The target was the peptidoglycan-binding protein CsiV from Panacagrimonas.

Target sequence: MKSASVSRWSPCFLSLVLLLASTCAHAETWRVDLIVFRFLGGIDERGRLPQAPGLAGAIELDNASALSAAGITVLPDADFGLNDQWSKLKSSPQFKPLIRIAWTQNDPPVENGPRLHLMAGSKLKIRDEQGLGEREFQEVDGTVALHLGRFLHLDAAMIFTSPGEPAQSWMLSESRKMRSEELHHLDSPRLGLITKVSKWGPGLTSTVPAATP

Starting nanobody, numbered sequentially along its chain: QVQLQESGGGLVQAGGSLRLSCAASGHTSSVANMGWFRQAPGKEREFVGAIFLLFEITSYADSVKDRFTISRDNAKNTVYLEMNNLKPEDTAVYYCAAGQRSSSNLRRSPSYDYWGQGTQVTVSS

Here is the predicted structure of the unmutated complex.
Amino acid sequence: MKSASVSRWSPCFLSLVLLLASTCAHAETWRVDLIVFRFLGGIDERGRLPQAPGLAGAIELDNASALSAAGITVLPDADFGLNDQWSKLKSSPQFKPLIRIAWTQNDPPVENGPRLHLMAGSKLKIRDEQGLGEREFQEVDGTVALHLGRFLHLDAAMIFTSPGEPAQSWMLSESRKMRSEELHHLDSPRLGLITKVSKWGPGLTSTVPAATP
Amino acid sequence: QVQLQESGGGLVQAGGSLRLSCAASGHTSSVANMGWFRQAPGKEREFVGAIFLLFEITSYADSVKDRFTISRDNAKNTVYLEMNNLKPEDTAVYYCAAGQRSSSNLRRSPSYDYWGQGTQVTVSS
């Protein structure tokens, strides 16, 4: 509980008679807006052998019960934020936008927040150099998670895999301390991630412009 | 083939302000990030701040956060470092740097491909 008032619904009803907009002391809900994008230029930094992310316990975006159990609501496309950034990425010759998403999350845990599985691009079939056959990889694949200890953190573990010769993977792997309402850029050799976290709720949330379809 | 020219350094009293400029020329459309670094005598070069140009997202070293601000004049291909509430420990040669692409850590010198010559900032007590 982060507000100065009582967090029970019963006190909220009594207070609501006198003050309609701001009297409830209840769980804090946070909104995350996030874009994953790729650099289109060459980079000298070598990748690793193709890798898949660890997805044990990760929540699929079409798994409504798991999302609800984690206190997560994925917003509809029309309500996604970061419109200016998305437009700039779409028009840039240096970058390719890959993923845009927004969600709300009740009471992010102190550590190891629920991980959302994000993916983009093609499925790739890559020959194993040891001759054990072909393996499938998602071109862009990984997880993001929000948690709130003393500070908000966004954990990102995203992998880009290229089918070239040799096939290679590069990682964006970071736990970033977030400031509310601030746009953050997480950087890596092939992937970039921009994100903003804001408070969500009646009278407590900074306005984030809705995405236009 | 990017050239960087710093300007605006000089002598200033403690508590004062100074604005550094970094003008970029040449093949500037390929520049994705710009950074400011500084080096005091007898010390290693240290990160001051950086800007990701497409979104103008800035980041700063803890020692200068809330006192220094990076901004951009897109029309002039110029990035500024506004330094407020200067302290004697801010005395250093300040370098502008530019990188053609993102790398895994914009706080590190190897992430930048081009460097200016530096400009001296001296903060008297």
């Amino acid at each position: 509980m982060k507000s100065a008032s009582v967090s029970r619904w019963s006190p909220c009803f009594l207070s609501l008679v006198l003050l309609l907009a701001s009297t409830c002391a209840h769980a804090e809900t946070w909104r995350v807006d996030l874009i994953v994008f790729r650099f289109l230029g060459g980079i000298d930094e070598r990748g690793r052998l193709p890798q898949a992310p660890g997805l044990a316990g990760a929540i699929e975006l079409d798994n409504a019960s798991a999302l609800s159990a984690a206190g997560i609501t994925v917003l509809p496309d029309a309500d996604f934020g970061l419109n200016d950034q998305w437009s700039k990425l779409k028009s840039s010759p240096q970058f390719k936008p890959l993923i845009r998403i927004a969600w709300t999350q009740n009471d992010p845990p102190v550590e190891n927040g629920p991980r959302l599985h994000l993916m983009a691009g093609s499925k790739l079939k890559i020959r194993d150099e040891q001759g054990l056959g072909e393996r499938e990889f998602q071109e862009v694949d990984g997880t993001v998670a929000l948690h709130l200890g003393r500070f908000l953190h966004l954990d990102a573990a995203m992998i880009f895999t290229s089918p070239g010769e040799p096939a290679q993977s590069w990682m964006l792997s970071e736990s970033r301390k977030m400031r509310s309402e601030e746009l953050h850029h997480l950087d890596s050799p092939r992937l970039g991630l921009i994100t903003k976290v804001s408070k969500w709720g009646p009278g407590l949330t900074s306005t984030v412009p809705a995405a236009t379809p | 083939q990017v050239q960087l020219q710093e300007s605006g350094g000089g002598l200033v009293q403690a508590g004062g302000s100074l604005r550094l400029s970094c003008a970029a020329s040449g093949h500037t459309s390929s520049v994705a990030n710009m950074g400011w670094f500084r080096q005091a005598p007898g010390k290693e070069r240290e990160f001051v701040g950086a800007i990701f140009l497409l979104f103008e997202i800035t980041s700063y070293a803890d020692s200068v956060k809330d006192r220094f601000t990076i901004s951009r004049d897109n029309a002039k291909n110029t990035v500024y470092l506004e330094m407020n509430n200067l302290k004697p420990e801010d005395t250093a040669v300040y370098y502008c740097a530019a990188g053609q692409r993102s790398s895994s850590n914009l706080r590190r010198s190897p992430s930048y491909d081009y460097w200016g010559q530096g400009t001296q900032v001296t903060v008297s007590s």

All structures and binding outcomes described here were computed predictions, and none came from an assay.

The first round made the swaps S102A and S104G in the binder's CDR3 loop. Per the model, they probably left recognition of the target intact. S102 had touched target F39 and hydrogen-bonded to target D187; alanine lost that bond but lay against target F39, Q94 and F95. G104 added a backbone hydrogen bond with target S188. Gains and losses may have cancelled, and the starting sequence remained the working design.

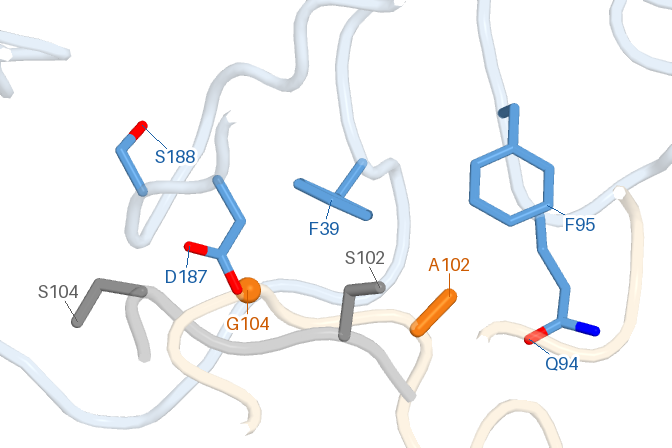
S102A and S104G near target F39, Q94, F95, D187 and S188, with the old binder laid onto the new pose, old side chains gray, new ones orange and target residues blue. Dashes in these pictures mark polar contacts in a single prediction; the text goes by what most predictions agree on, which may be fewer bonds.

Round two tried F52H and S104F. Put simply, the pair was predicted to make the binder stick far less tightly. F52, in CDR2, had nestled against target F37, F95 and H185, whereas S104 had only grazed the surface. The variant could not be placed reliably, so either a more polar ring at 52 or added bulk at 104 could have been responsible.

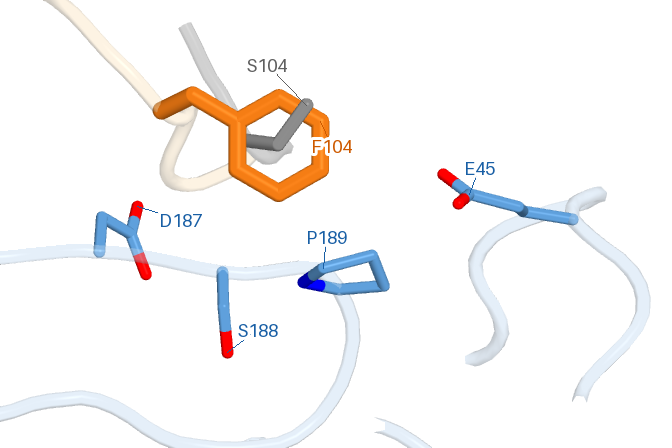
S104F beside target E45, D187, S188 and P189.

Engineered into the working design in round three, S29R and S30A preserved predicted binding. Both CDR1 serines had merely brushed target Q94. Their replacements stayed just as peripheral, with R29 also skimming target P93, and neither was kept.

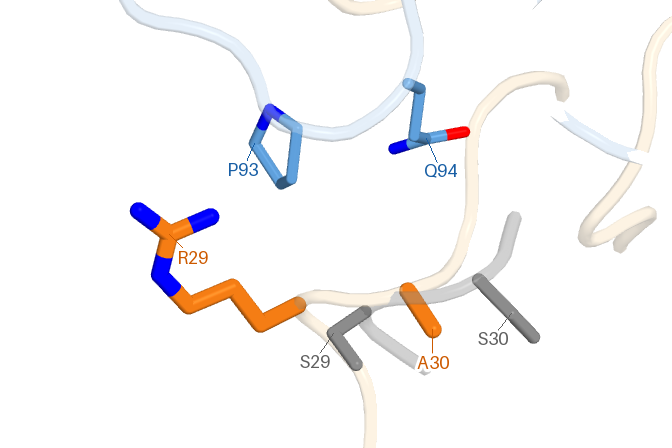
S29R and S30A beside target P93 and Q94.

In round four, S30A, F55P and S102D were expected to weaken binding greatly. The binder's F55 had rested against target F37, Q85, K88, L89 and I194. No dependable pose emerged, but proline would remove much of that nonpolar surface and constrain CDR2, while D102 would bring a negative charge near target D187. S30A, tolerated in the previous round, was a less likely cause.

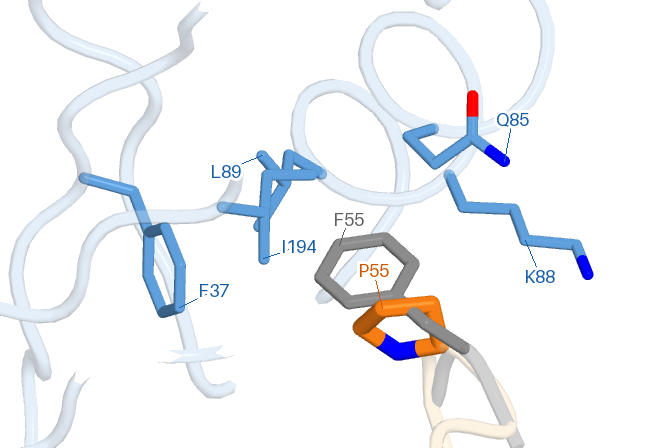
F55P laid onto the earlier pose, with target F37, Q85, K88, L89 and I194.

Round five combined F52W and S103N. Here the swaps sharply lowered predicted binding, again leaving no trustworthy structure. Tryptophan may have been too large for the aromatic site that held F52. S103 had bonded to target D187 through its backbone, and a longer side chain might have disturbed that close approach.

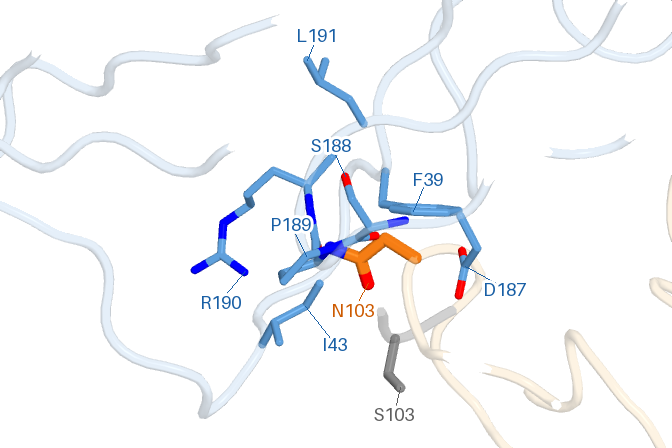
S103N laid onto the earlier pose, with target residues including F39, D187, S188 and P189.

Round six turned to S29N, L54Y and F55G. Together they hurt modelled binding. Y54 kept leucine's contacts with target K88 and F95 but exchanged target L89 for S92, and G55 retained almost none of phenylalanine's packing. New contacts, including a backbone hydrogen bond from N29 to target Q94, apparently could not make up for uncovering the target helix around L89.

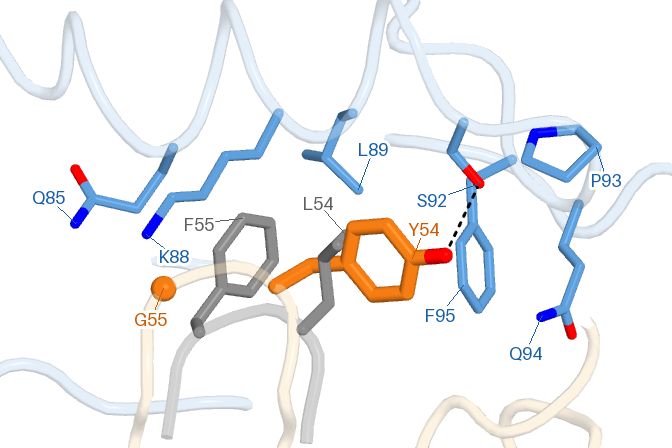
L54Y and F55G with target residues including Q85, K88, L89, S92 and F95.

Round seven introduced V31I and F55L. Per the model, they probably enhanced recognition of the target by a wide margin. I31, like valine, only brushed target Q94. L55 gave up target F37 but still met target Q85, K88, L89 and I194. Elsewhere, binder I57 reached target I194, framework K65 formed a salt bridge with target E182, and S103 gained a backbone hydrogen bond with target S188. The smaller leucine may have let the binder settle closer, although neither swap was tested alone. Both entered the working design.

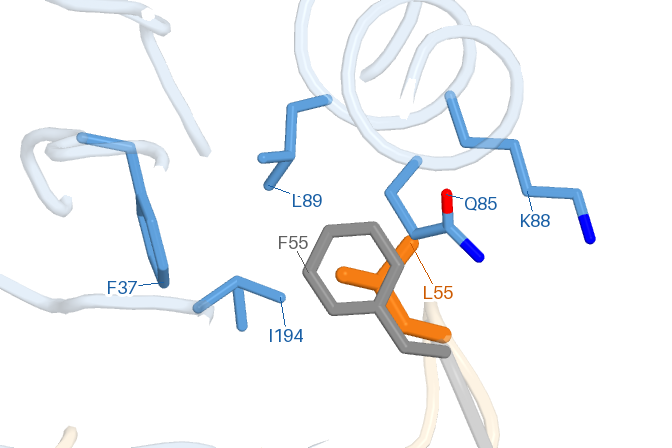
F55L among target F37, Q85, K88, L89 and I194.

Round eight tried L53W and S104R. Put simply, the binder was predicted to stick about as before. Position 53 made no lasting contact with either side chain, and R104 only skimmed target E45, D187 and P189, forming no salt bridge. The working design stayed as it was.

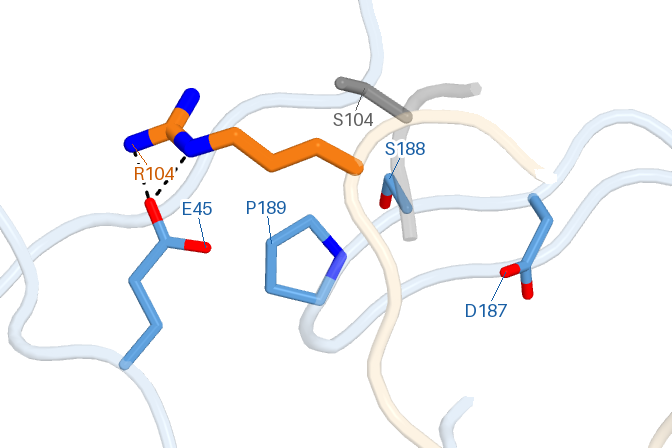
S104R beside target E45, D187, S188 and P189.

Engineered into the working design in round nine, I31T and L54G greatly loosened predicted binding. I31 had been marginal, but L54 had lain against target K88, L89, S92 and F95. The variant had no reliable pose; losing leucine's hydrophobic surface and making CDR2 more flexible seemed the likeliest explanation.

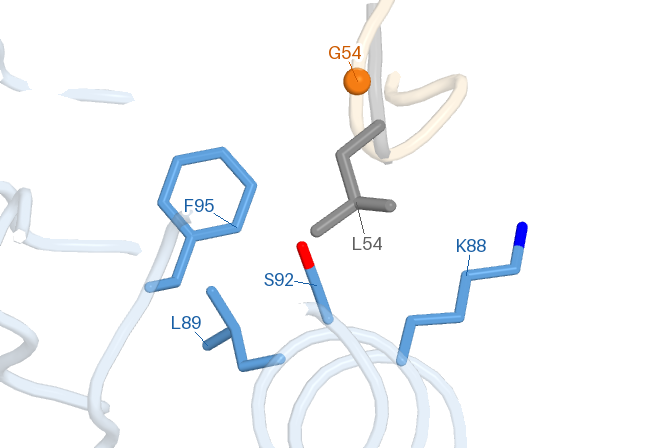
L54G with target K88, L89, S92 and F95.

In round ten, A32I and S104R were expected to improve binding. Alanine had scarcely reached the target, whereas the branched I32 pressed against the rings of target F39 and F95. R104 now formed a salt bridge with target E45. Because S104R had brought no gain alongside L53W, the benefit plausibly came from I32 or from the two acting together. Both were carried forward.

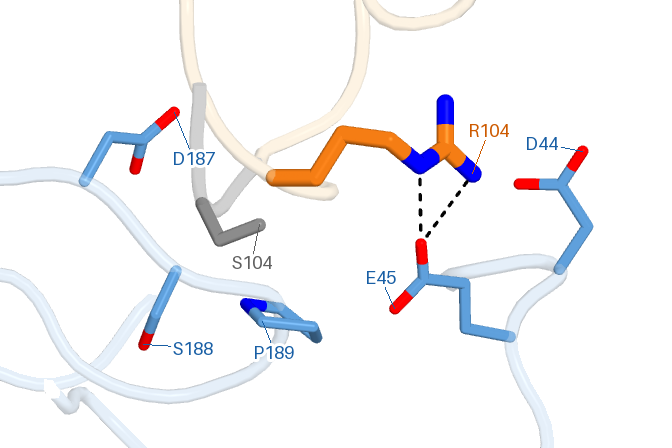
S104R with target D44, E45, D187, S188 and P189.

Round eleven combined I32S, F52N and R104H. Here computed binding fell steeply, and the complex could not be modelled with confidence. I32 and F52 had together covered target F37, F39 and F95, a greasy surface that small polar side chains would probably suit poorly. Histidine, shorter than arginine and mostly neutral, was also unlikely to keep the bridge to target E45.

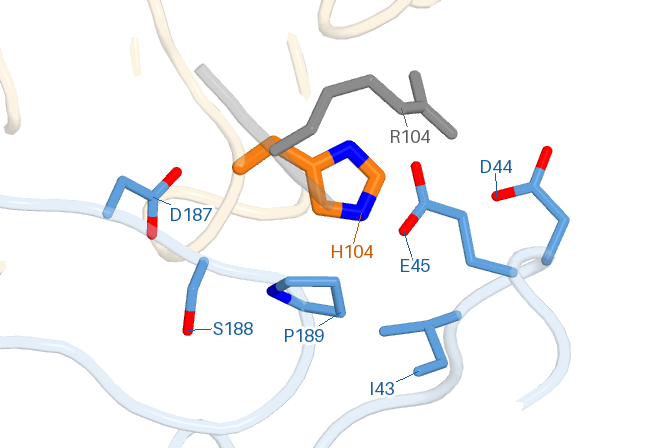
R104H laid onto the earlier pose, with target residues including D44, E45, D187 and P189.

Round twelve concerned L54H, S102L and R104L. They hurt predicted binding badly. H54 hydrogen-bonded to the backbone of target K88 but no longer met target L89 or S92. Both new leucines leaned on target P189, at the cost of the hydrogen bond from S102 to target S188 and the bridge from R104 to target E45. I32 also lost target F95, and R101 its salt bridge with target D44. Extra nonpolar contact in CDR3 evidently did not repay these scattered losses.

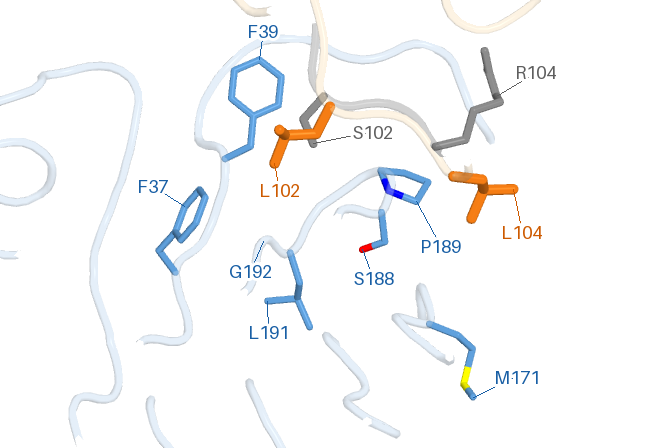
S102L and R104L with target residues including F37, F39, S188 and P189.

Round thirteen made the swaps S30T, T58N and R104K. Per the model, recognition of the target was probably unchanged. Positions 30 and 58 stayed at the fringe, near target Q94 and L183 respectively. K104 kept the positive charge but not the salt bridge with target E45, suggesting that this bridge was dispensable. None of the swaps was retained.

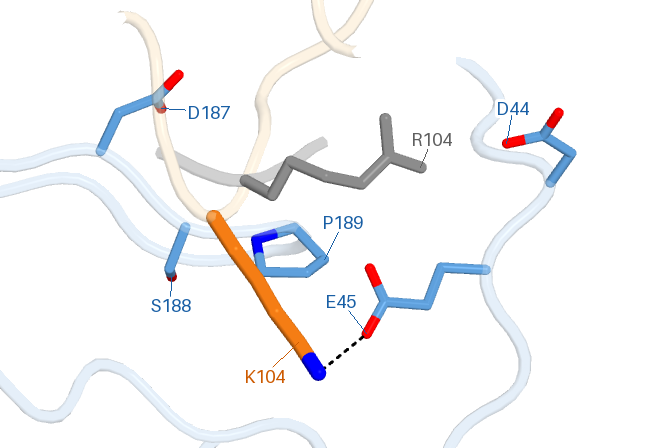
R104K beside target D44, E45, D187, S188 and P189.

Round fourteen tried S29H, R101E and S103G. In short, the binder was predicted to stick less tightly. H29 remained peripheral, and G103 made backbone hydrogen bonds with target D187 and S188. E101 touched target F39 and I43 but put a negative charge beside target D44, arginine's former partner. That repulsion may have driven the decline, along with the loss of the bonds from S102 to target S188 and from R104 to target E45.

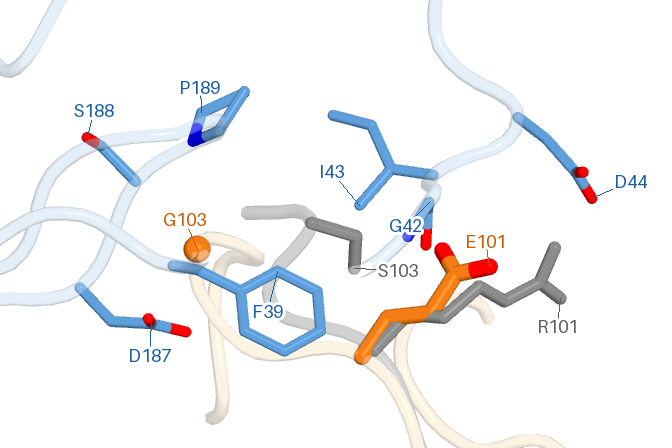
R101E and S103G with target residues including F39, I43, D44, D187 and S188.

Built into the working design in round fifteen, I57S and R101N loosened modelled binding severely. I57 had spanned target L183, H184, H185 and I194; serine kept only the L183 packing and a hydrogen bond to H185. N101 made no stable contact. The binder shifted, gaining some contacts but separating I32 from target F39, F52 from target I194 and L54 from target L89. Isoleucine may have braced CDR2 against the target's strands, though its effect was not isolated.

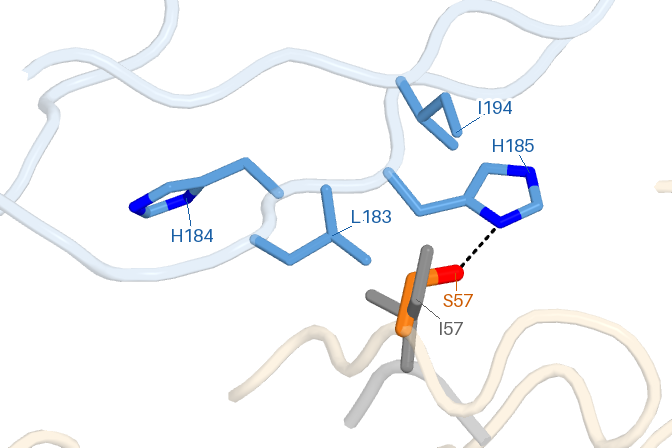
I57S with target L183, H184, H185 and I194.

In round sixteen, S30R, T58P and S102G were expected to improve binding. R30 only grazed target G42 and Q94, P58 had no lasting contact, and G102 gave up serine's packing with target F39 and hydrogen bond to target S188. Binder N33 gained a hydrogen bond to target D187, while R101 lost its bridge to target D44. These contacts did not clearly explain the gain, which may have reflected loop shape. All three swaps joined the working design.

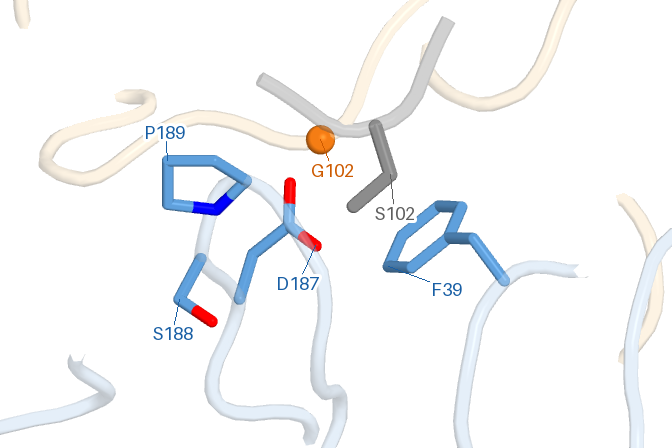
S102G beside target F39, D187, S188 and P189.

Round seventeen combined L55W and S103H. Here the swaps lowered predicted binding by a large amount. W55 kept leucine's partners and added target F37 and H185, with a hydrogen bond to the latter. However, the binder moved: F52 lost target F37 and I194, N33 lost target D187, and H103 lacked serine's backbone bonds to target D187 and S188. One or both larger side chains probably displaced their neighbours, and the pair was dropped.

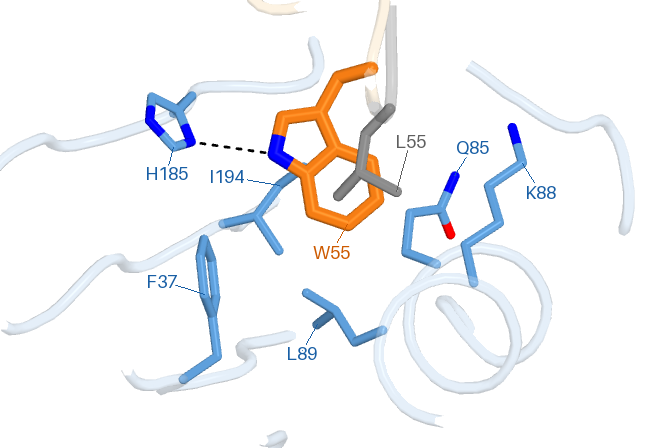
L55W among target F37, Q85, K88, L89, H185 and I194.

The best design overall was the working design from round sixteen, carrying S30R, V31I, A32I, F55L, T58P, S102G and S104R. It was predicted to bind far better than the start, with a confidently modelled interface.

Final sequence: QVQLQESGGGLVQAGGSLRLSCAASGHTSRIINMGWFRQAPGKEREFVGAIFLLLEIPSYADSVKDRFTISRDNAKNTVYLEMNNLKPEDTAVYYCAAGQRGSRNLRRSPSYDYWGQGTQVTVSS

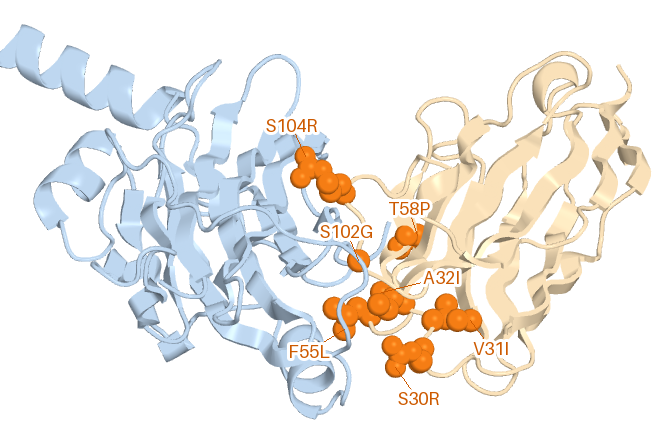
The final complex, with the target pale blue, the binder pale orange and side chains that differ from the start as orange spheres.

Against CsiV, the predictions favored a closely fitted hydrophobic core built mainly from CDR2. F52 met target F37, F95, H185 and I194, leucines at 54 and 55 covered the target helix around L89, and I57 lay along target L183 to H185. I32 extended this core over target F39 and F95. Apart from the phenylalanine at 52, medium-sized aliphatic side chains fared best.

Around that core, the predictions favored small residues at 102 and 103, with the S103 backbone bonding to target D187 and S188, and N33 also reaching D187. Arginines at 101 and 104 suited the neighbourhood of the acidic target D44 and E45, although neither salt bridge survived in the final model. Framework D62, K65 and D66 paired with target K177, E182 and R179 respectively, but were never varied.

The swaps to avoid, all judged in combination with others, were glycine, proline or polar residues in the core, tryptophan at 52 or 55, larger side chains at 103, and negative charge at 101 or 102.